# An antibody Fv against proteasome assembly chaperone 3

The target was proteasome assembly chaperone 3 from Nitrososphaerota, possibly a single domain of it. The site combined a helical face, bearing both hydrophobic and charged side chains, with neighbouring strands and a loop rich in serine, glycine and proline.

Target sequence: MSSSDHRTIAVETENRKFDVKILKYENAFFISISEGPSRLGGMIISIGSGPSPSSSEIIPTRQDSLFLKLISQKMASEIRGLCIVSLSVQHELGAGPSKVLIEKITEAIRS

Starting Fv: VH: EVQLVESGGGLVKPGGSLRLSCAASGFTISSLFMNWVRQAPGKGLEWVGRIKDKAFNYPTDYAAPVKGRFTISRDDSKNTLYLQMNSLKSEDTAVYYCTTDFYSIYTRDSREYWGQGTLVTVSS VL: QSVLTQPPSVSGAPGQRVTISCTGSSSIIGLFLVVYWYQQLPGTAPKLIIYGDYGRPSGVPDRFSASKSGPSASLAITGLQAEDEADYYCQSADEANSNSVVFGTGTKVTVL

Here is the predicted structure of the unmutated complex.
């Protein structure tokens, strides 16, 4: 897999640090976000199919389920394909970290 | 030639029913999500609903104004999408388009196809 | 429920640049919205011209471009031509309403 198909970024906000790993396929992204140990956590897949994206929970979670749905749908829609997102954090993200993560991941995918 | 052709539109009285068809040719719909979109005369576009494919077991979603009155179905063996419209109201008067979602896990075809539309007029 | 607001009309002379705004919710959901743009020539079905906030399908001229900043999206047409006279709609998903789809209010582009 070439370096253009694999990216790692660090996102720091509100005294929290997140490691983001992005795998790019022709028709998909696989994105993992972890805080502290490198783990997979709550997980969702989305399809960026036309005007109404679809999502399916792979590993359900009570925390941050809206974040998982929205980021996976956004990235799937941008590639017109699939996006899998995994989130493993110490505490609920909240609005601030969610916004920064989406902005930084979007920037990384578009560059 | 790739084509979507809607049919079944016409004049109907309020409270009546119509069934629209959308026939696909030049490609197969079996692995595609399908949508209905309408446009009232002189007005903007309004999404009506969507039906997913067999892999998802054909779930449907509807816009609030039509939920409970309209039913989307498909027959993949006939390459055809349907819209059953019941309890029609004057505000349902519109040109109805069928359209594909452009993604398929089975192909790399990313084109969004639209039909030319069929007019439904709900008037007494 | 969700509304994507567009100006009713914009106009420009041939060769000029016009922009069309598309404004949605300012909530956190607005940051996640992906915007599509459609062109509808008179008497025809709509045609997708921008996907994924900025992508152009094959066959769409590069004088069509789009951007998004937070809840606000913009379509730009540079080098305006007579054939660009049409209605333009933005579109996004409406997460608050069971994966519904929302089209913008529409903008008529007039070429002077």
């Amino acid at each position: 897999m070439s370096s253009s198909d694999h990216r790692t970024i660090a996102v720091e906000t509100e005294n929290r640090k997140f490691d983001v790993k992005i795998l790019k396929y022709e028709n998909a992204f696989f994105i993992s976000i972890s805080e502290g140990p490198s783990r997979l956590g709550g997980m969702i897949i989305s399809i960026g199919s036309g005007p109404s994206p679809s999502s399916s929970e792979i590993i359900p979670t009570r925390q941050d389920s809206l974040f998982l749905k929205l980021i996976s749908q956004k990235m799937a829609s941008e590639i017109r394909g699939l996006c899998i997102v995994s989130l493993s954090v110490q505490h609920e993200l909240g609005a601030g970290p969610s916004k920064v993560l989406i902005e930084k991941i979007t920037e990384a995918i578009r560059s | 030639e790739v084509q979507l052709v809607e049919s079944g539109g016409g004049l109907v009285k309020p409270g009546g029913s119509l069934r629209l068809s959308c026939a696909a040719s030049g490609f197969t719909i079996s692995s595609l999500f399908m949508n209905w979109v309408r446009q009232a005369p002189g007005k903007g576009l309004e999404w009506v609903g969507r039906i997913k494919d067999k892999a998802f077991n054909y779930p449907t979603d509807y816009a609030a104004p039509v939920k409970g009155r309209f039913t989307i179905s498909r027959d993949d063996s006939k390459n055809t999408l349907y819209l059953q419209m019941n309890s029609l109201k004057s505000e349902d008067t519109a040109v109805y388009y069928c359209t594909t979602d452009f993604y398929s896990i089975y192909t790399r075809d990313s084109r969004e196809y639209w039909g030319q539309g069929t007019l439904v007029t709900v008037s007494s | 429920q969700s509304v994507l607001t567009q100006p009713p009309s914009v106009s420009g002379a041939p060769g000029q640049r016009v922009t069309i705004s598309c404004t949605g919710s300012s909530s956190i959901i607005g940051l996640f919205l992906v915007v599509y743009w459609y062109q509808q020539l008179p008497g025809t079905a709509p045609k997708l011209i921008i996907y994924g906030d900025y992508g152009r399908p094959s066959g769409v001229p590069d004088r069509f471009s789009a951007s998004k900043s937070g809840p606000s999206a913009s379509l730009a047409i540079t080098g305006l031509q007579a054939e660009d006279e049409a209605d333009y709609y933005c579109q996004s998903a409406d997460e608050a309403n069971s994966n519904s789809v929302v089209f913008g209010t529409g903008t008529k582009v007039t070429v002077l």

Nothing was tested in an assay, so all structures and effects on binding described here are computed predictions. Binder residues carry H: or L: for the heavy or light chain and are numbered sequentially along each chain, without an antibody numbering scheme. Unprefixed residues belong to the target. Each variant was made from, and compared with, the baseline, the best design up to that point.

## H:N35->F, H:S110->E and L:I28->Y

H:N35 in CDR-H1 grazed P51, H:S110 in CDR-H3 grazed R80, and L:I28 in CDR-L1 packed against A95. Together, the mutations were predicted to be harmful and were dropped. H:F35 lay against P51 and S52, and the H:E110 backbone hydrogen-bonded to R80. L:Y28 reached L66, L70, A95 and S98, hydrogen-bonding to the last. These added contacts did not explain the setback, and no single mutation could be blamed.

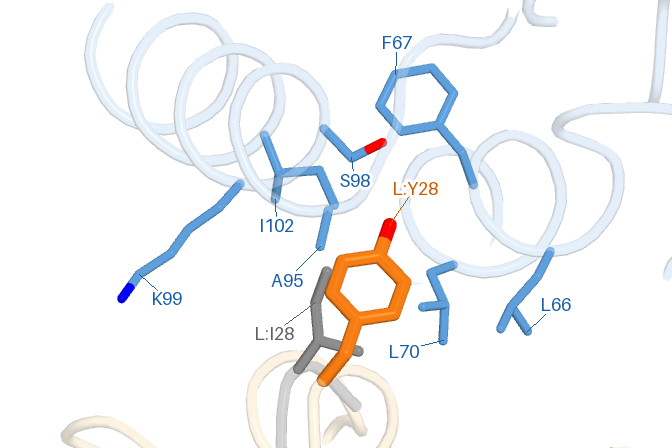
L:I28->Y near L66, L70, A95 and S98, with the old side chain gray, the new one orange and target residues blue. Dashes in these pictures mark polar contacts in a single prediction; the text follows the consensus of the predictions, so the two can differ.

## H:R111->E

H:R111 in CDR-H3 had no steady contact with the target. Reversing its charge was predicted to be very harmful, and the baseline stood. The complex could no longer be modelled with confidence. The arginine may have supported the loop's shape or the local charge balance, but the contacts offered no explanation.

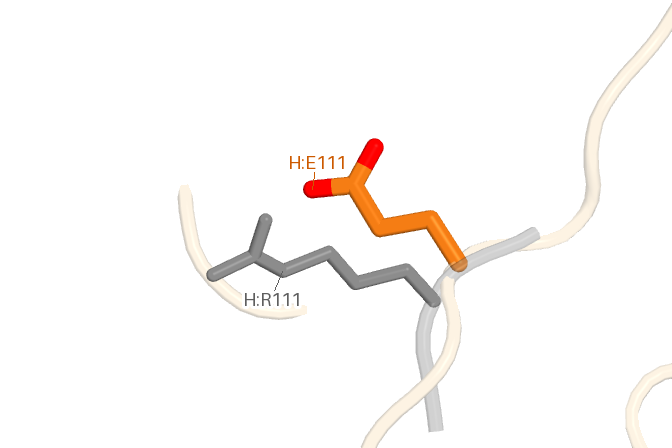
H:R111->E, with no target residue near enough to be drawn.

## L:S98->L

L:S98 in CDR-L3 made no lasting contact with the target. Leucine was predicted to be very helpful, and this variant became the baseline. L:L98 packed against L66, K69 and L70, while its backbone hydrogen-bonded to Q73. Two leucines and the aliphatic stem of a lysine form a greasy patch, which leucine probably covered as a small, polar serine could not. Elsewhere, H:N35 gained a hydrogen bond to S52 and H:K52 one to S56, while L:I28 left A95.

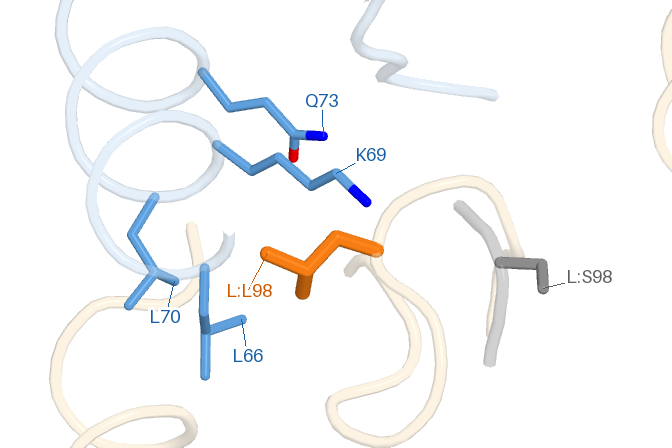
L:S98->L beside L66, K69, L70 and Q73, with the old binder laid onto the new pose.

## H:Y103->G

In the new baseline, H:Y103 of CDR-H3 rested on the strand residue I47. Removing its side chain was predicted to be harmful, so tyrosine stayed. Glycine hardly reached I47, and L:L98 lost its packing on L66. The likely costs were lost nonpolar surface and a more flexible loop.

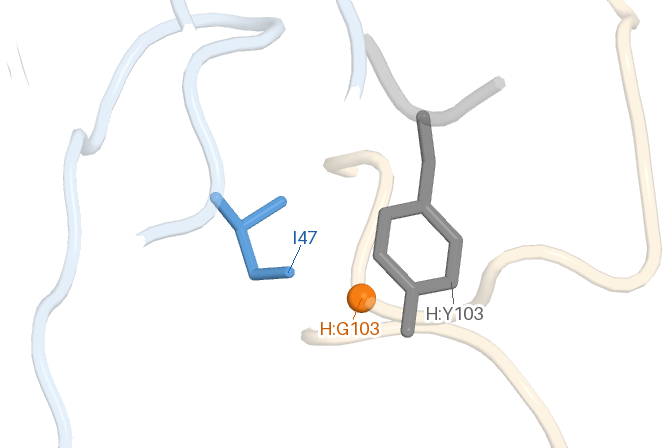
H:Y103->G near I47, with the old binder laid onto the new pose.

## L:A93->P

L:A93 in CDR-L3 lightly touched P53 and Q73. Proline was predicted to be helpful and was carried forward. Its own contacts were just as faint, but H:D101 gained a hydrogen bond to the G50 backbone. L:Y36 also packed on and hydrogen-bonded to S77, while L:V34 came off K74. Proline restricts the backbone, so it may have held CDR-L3 in a shape that seated the surrounding residues better.

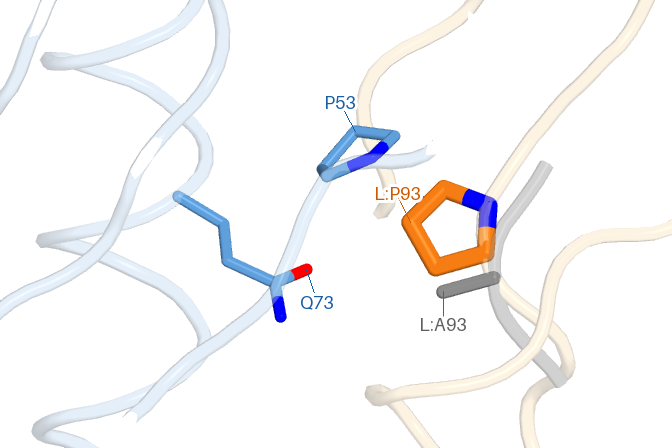
L:A93->P next to P53 and Q73.

## L:N99->I

L:N99 in CDR-L3 packed on S54 and hydrogen-bonded to the S55 backbone. The change to isoleucine was predicted to be harmful and was discarded. L:I99 merely brushed K69, and despite some new heavy-chain contacts, H:R50 and H:D101 lost bonds to the backbones of S52 and G50. An exposed strand backbone probably suited an amide better than a hydrocarbon side chain unable to hydrogen-bond.

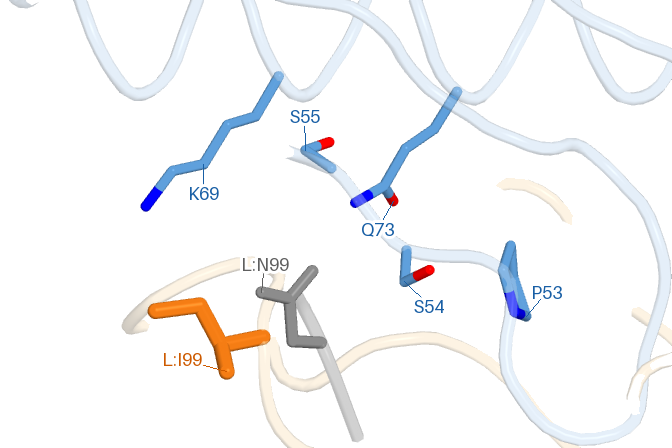
L:N99->I among P53, S54, S55, K69 and Q73.

## H:F33->Y, L:V34->S and L:G55->K

H:F33 in CDR-H1 packed on I47 and L:V34 in CDR-L1 on S77, whereas L:G55 in CDR-L2 had no steady partner. The combination was predicted to be helpful, and all three mutations entered the baseline. H:Y33 kept the I47 contact, and L:S34 only skimmed K74 and S77. L:K55 lay along E78, forming a salt bridge with it and a hydrogen bond to its backbone. This charge pairing was a plausible source of the gain, although no variant isolated it.

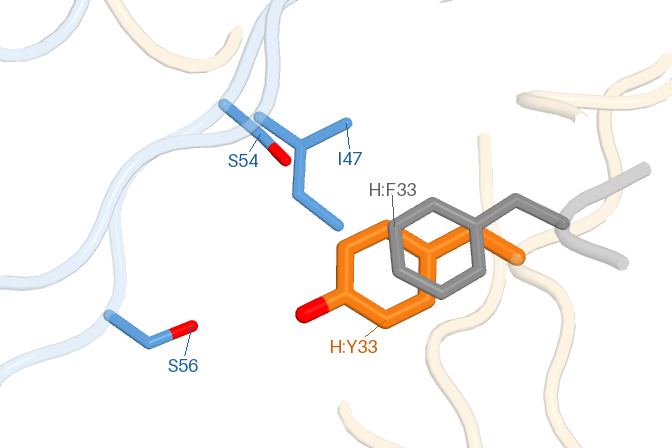
H:F33->Y beside I47, S54 and S56.

## H:Y103->F

H:Y103 had by now left I47 and lay against N27. Removing its hydroxyl was predicted to be harmless but brought no gain, so the baseline was kept. Phenylalanine packed on N27, G81 and L82. Taken with the glycine variant, this suggested that the ring's bulk mattered more than the hydroxyl.

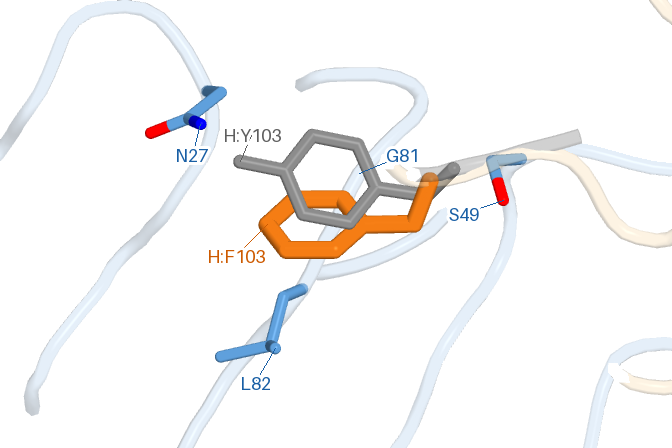
H:Y103->F near N27, S49, G81 and L82.

## L:F32->Y, L:Y54->K and L:L98->Y

L:F32 in CDR-L1 packed on K99, I102 and E103. L:Y54 in CDR-L2 lay against E78 and R110 and hydrogen-bonded to E78, while L:L98 covered L66, K69 and L70. Predicted to be very harmful, this set was rejected. L:Y32 retained only I102, and L:K54 lost E78 while placing a positive charge near R110. L:Y98 kept L66, L70 and the bond to Q73 but lost K69, and L:I29 came away from L66 and L70. Charge repulsion and poorer helix packing may both have contributed, in unknown shares.

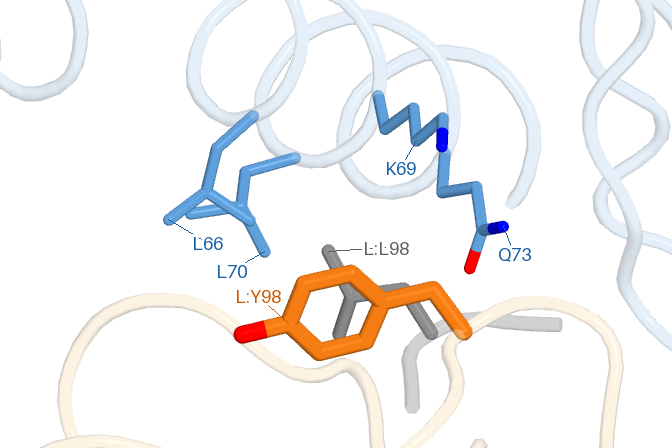
L:L98->Y beside L66, K69, L70 and Q73.

## H:F102->I, H:S104->V and L:P57->L

In CDR-H3, H:F102 grazed S49 and H:S104 had no steady contact; in CDR-L2, L:P57 grazed R80. The trio was predicted to be harmless, with no advantage, and was not adopted. H:I102 brushed I47 and S49, H:V104 packed on N27 and bonded to it through its own backbone, and L:L57 packed on R80. Lost contacts may have offset these, among them H:D101 with G50, H:Y103 with N27 and L:Y54 packing on E78.

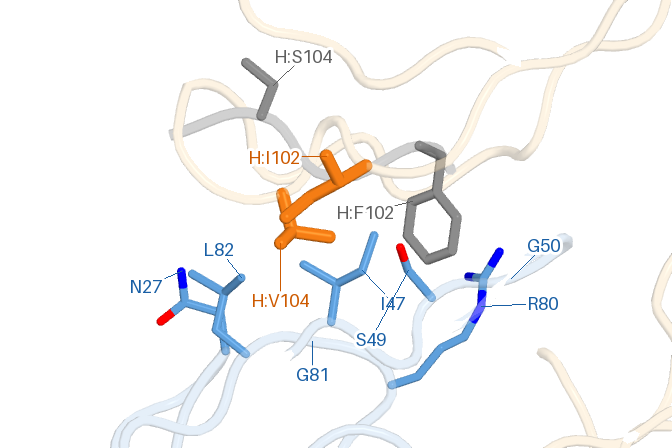
H:F102->I and H:S104->V near N27, I47, S49 and R80.

## H:F102->I

The mutation of H:F102, with its faint S49 contact, was next made alone. It was predicted to be harmless, and the baseline did not change. Isoleucine packed on S49 and R80, but the H:D101 bond to G50 and the L:Y36 packing on S77 disappeared. The position apparently accepted either hydrophobic shape.

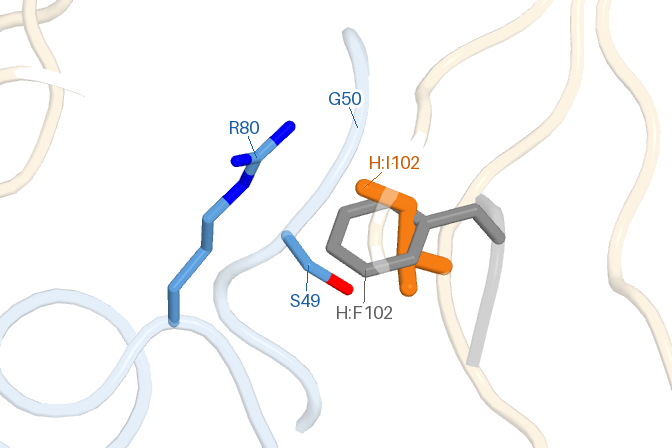
H:F102->I beside S49, G50 and R80.

## H:S104->V

H:S104, which lacked a stable target partner, was also changed alone. Valine was predicted to be neutral and was not retained. It packed on N27 and G81, and its backbone hydrogen-bonded to N27. Since H:Y103 gave up N27, the loop seemed to have traded one contact for another.

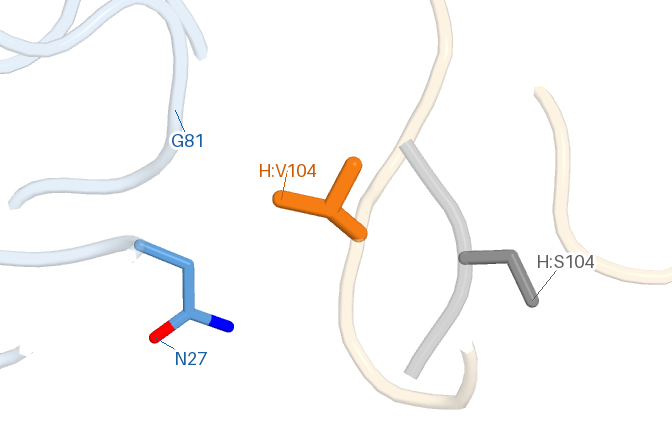
H:S104->V next to N27 and G81.

## L:P57->L

L:P57 sat just within reach of R80. By itself, leucine was predicted to be harmless, leaving the baseline in place. It packed on R80, and the backbones of H:S110 and L:G52 gained bonds to R80 and S77, respectively. Covering a flexible, probably exposed arginine may have been worth little.

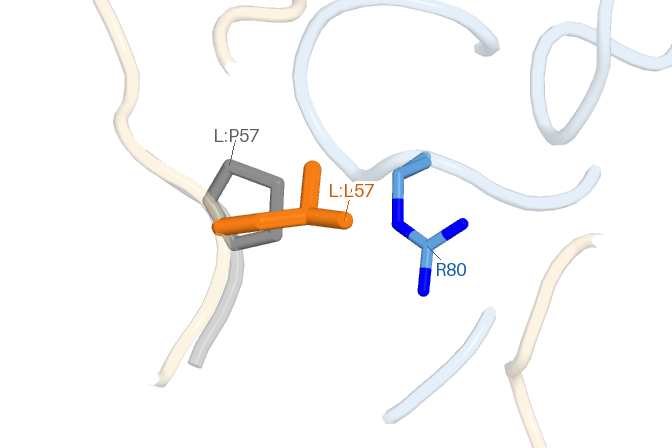
L:P57->L beside R80.

## H:N35->H

H:N35 hydrogen-bonded to S52 in the target's serine-rich loop. Histidine was predicted to be very harmful, and asparagine was kept. H:H35 scarcely touched S52, H:W47 lost its packing there, and H:D101 lost its bonds to both the side chain and the backbone of S52. The ring probably crowded a close-fitting polar network, a reading consistent with the earlier variant containing H:F35.

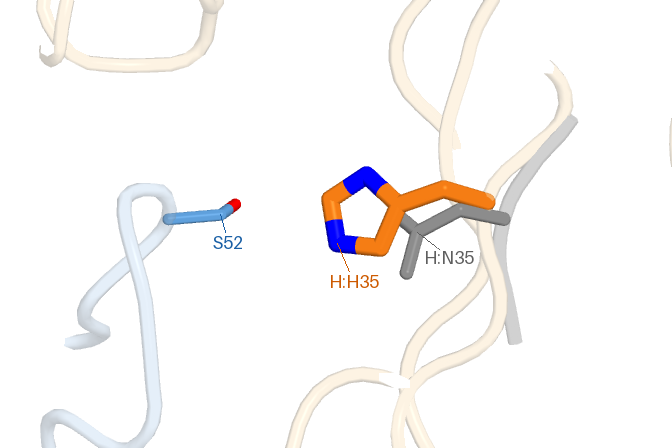
H:N35->H near S52, with the old binder laid onto the new pose.

## H:S31->N, H:F102->I and H:S104->V

Neither H:S31 in CDR-H1 nor H:S104 held a steady target contact, and H:F102 only skimmed S49. This combination was predicted to be harmless, though no better, and was set aside. H:N31 remained uninvolved, the H:I102 backbone bonded to S49, and H:V104 bonded to N27 through its backbone while packing on N27, G81 and L82. Again, losing the H:D101 bond to G50 and the H:Y103 contact with N27 may have cancelled the additions.

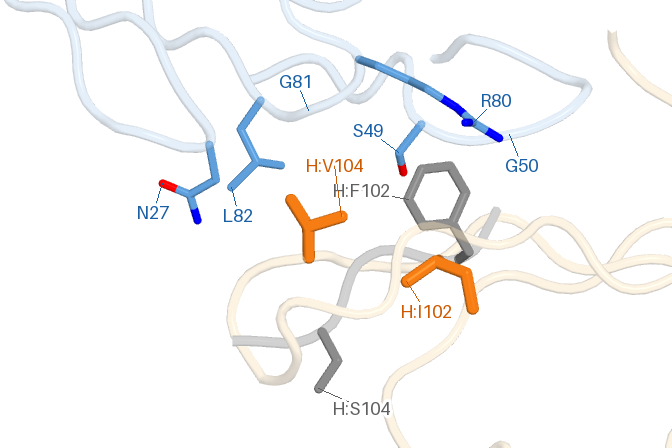
H:F102->I and H:S104->V near N27, S49, G81 and L82.

## The final design

The best design carried H:F33->Y, L:V34->S, L:G55->K, L:A93->P and L:S98->L. It was predicted to be a large improvement on the start, with a confidently modelled interface.

Final Fv: VH: EVQLVESGGGLVKPGGSLRLSCAASGFTISSLYMNWVRQAPGKGLEWVGRIKDKAFNYPTDYAAPVKGRFTISRDDSKNTLYLQMNSLKSEDTAVYYCTTDFYSIYTRDSREYWGQGTLVTVSS VL: QSVLTQPPSVSGAPGQRVTISCTGSSSIIGLFLSVYWYQQLPGTAPKLIIYGDYKRPSGVPDRFSASKSGPSASLAITGLQAEDEADYYCQSPDEANLNSVVFGTGTKVTVL

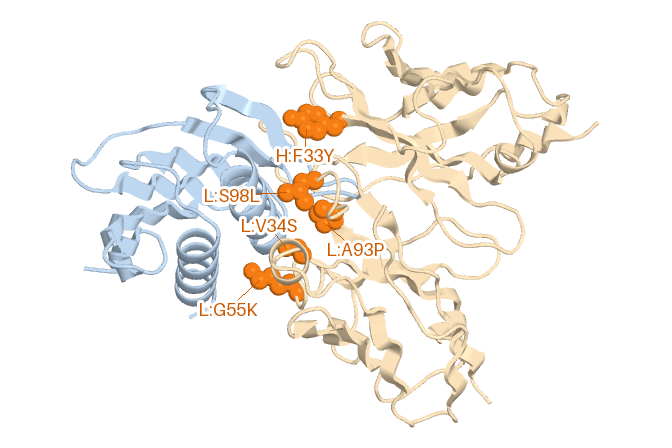
The final complex, with the target pale blue, the binder pale orange and side chains that differ from the start as orange spheres.

## What this target wants from a binder

On the helical face, the predictions favored leucine at L:98 against L66, K69 and L70, with L:I29 alongside and L:F32 on I102. The charged residues were met by complementary partners: L:D53 at K74 and R110, L:K55 at E78, and an aromatic L:Y54 against E78 and R110.

Around G50 to S56, the predictions favored compact polar side chains, notably H:N35 and H:D101 at S52 and L:N99 at the S55 backbone. They also favored proline at L:93, an aromatic ring at H:103 and arginine at H:111. Extra hydrophobic contacts from H:102, H:104 or L:57 brought no predicted gain.

The changes to avoid, on these predictions, were a ring at H:35, glycine at H:103, isoleucine at L:99 and glutamate at H:111. A positive charge beside R110 was also suspect, although it was tried only alongside other mutations.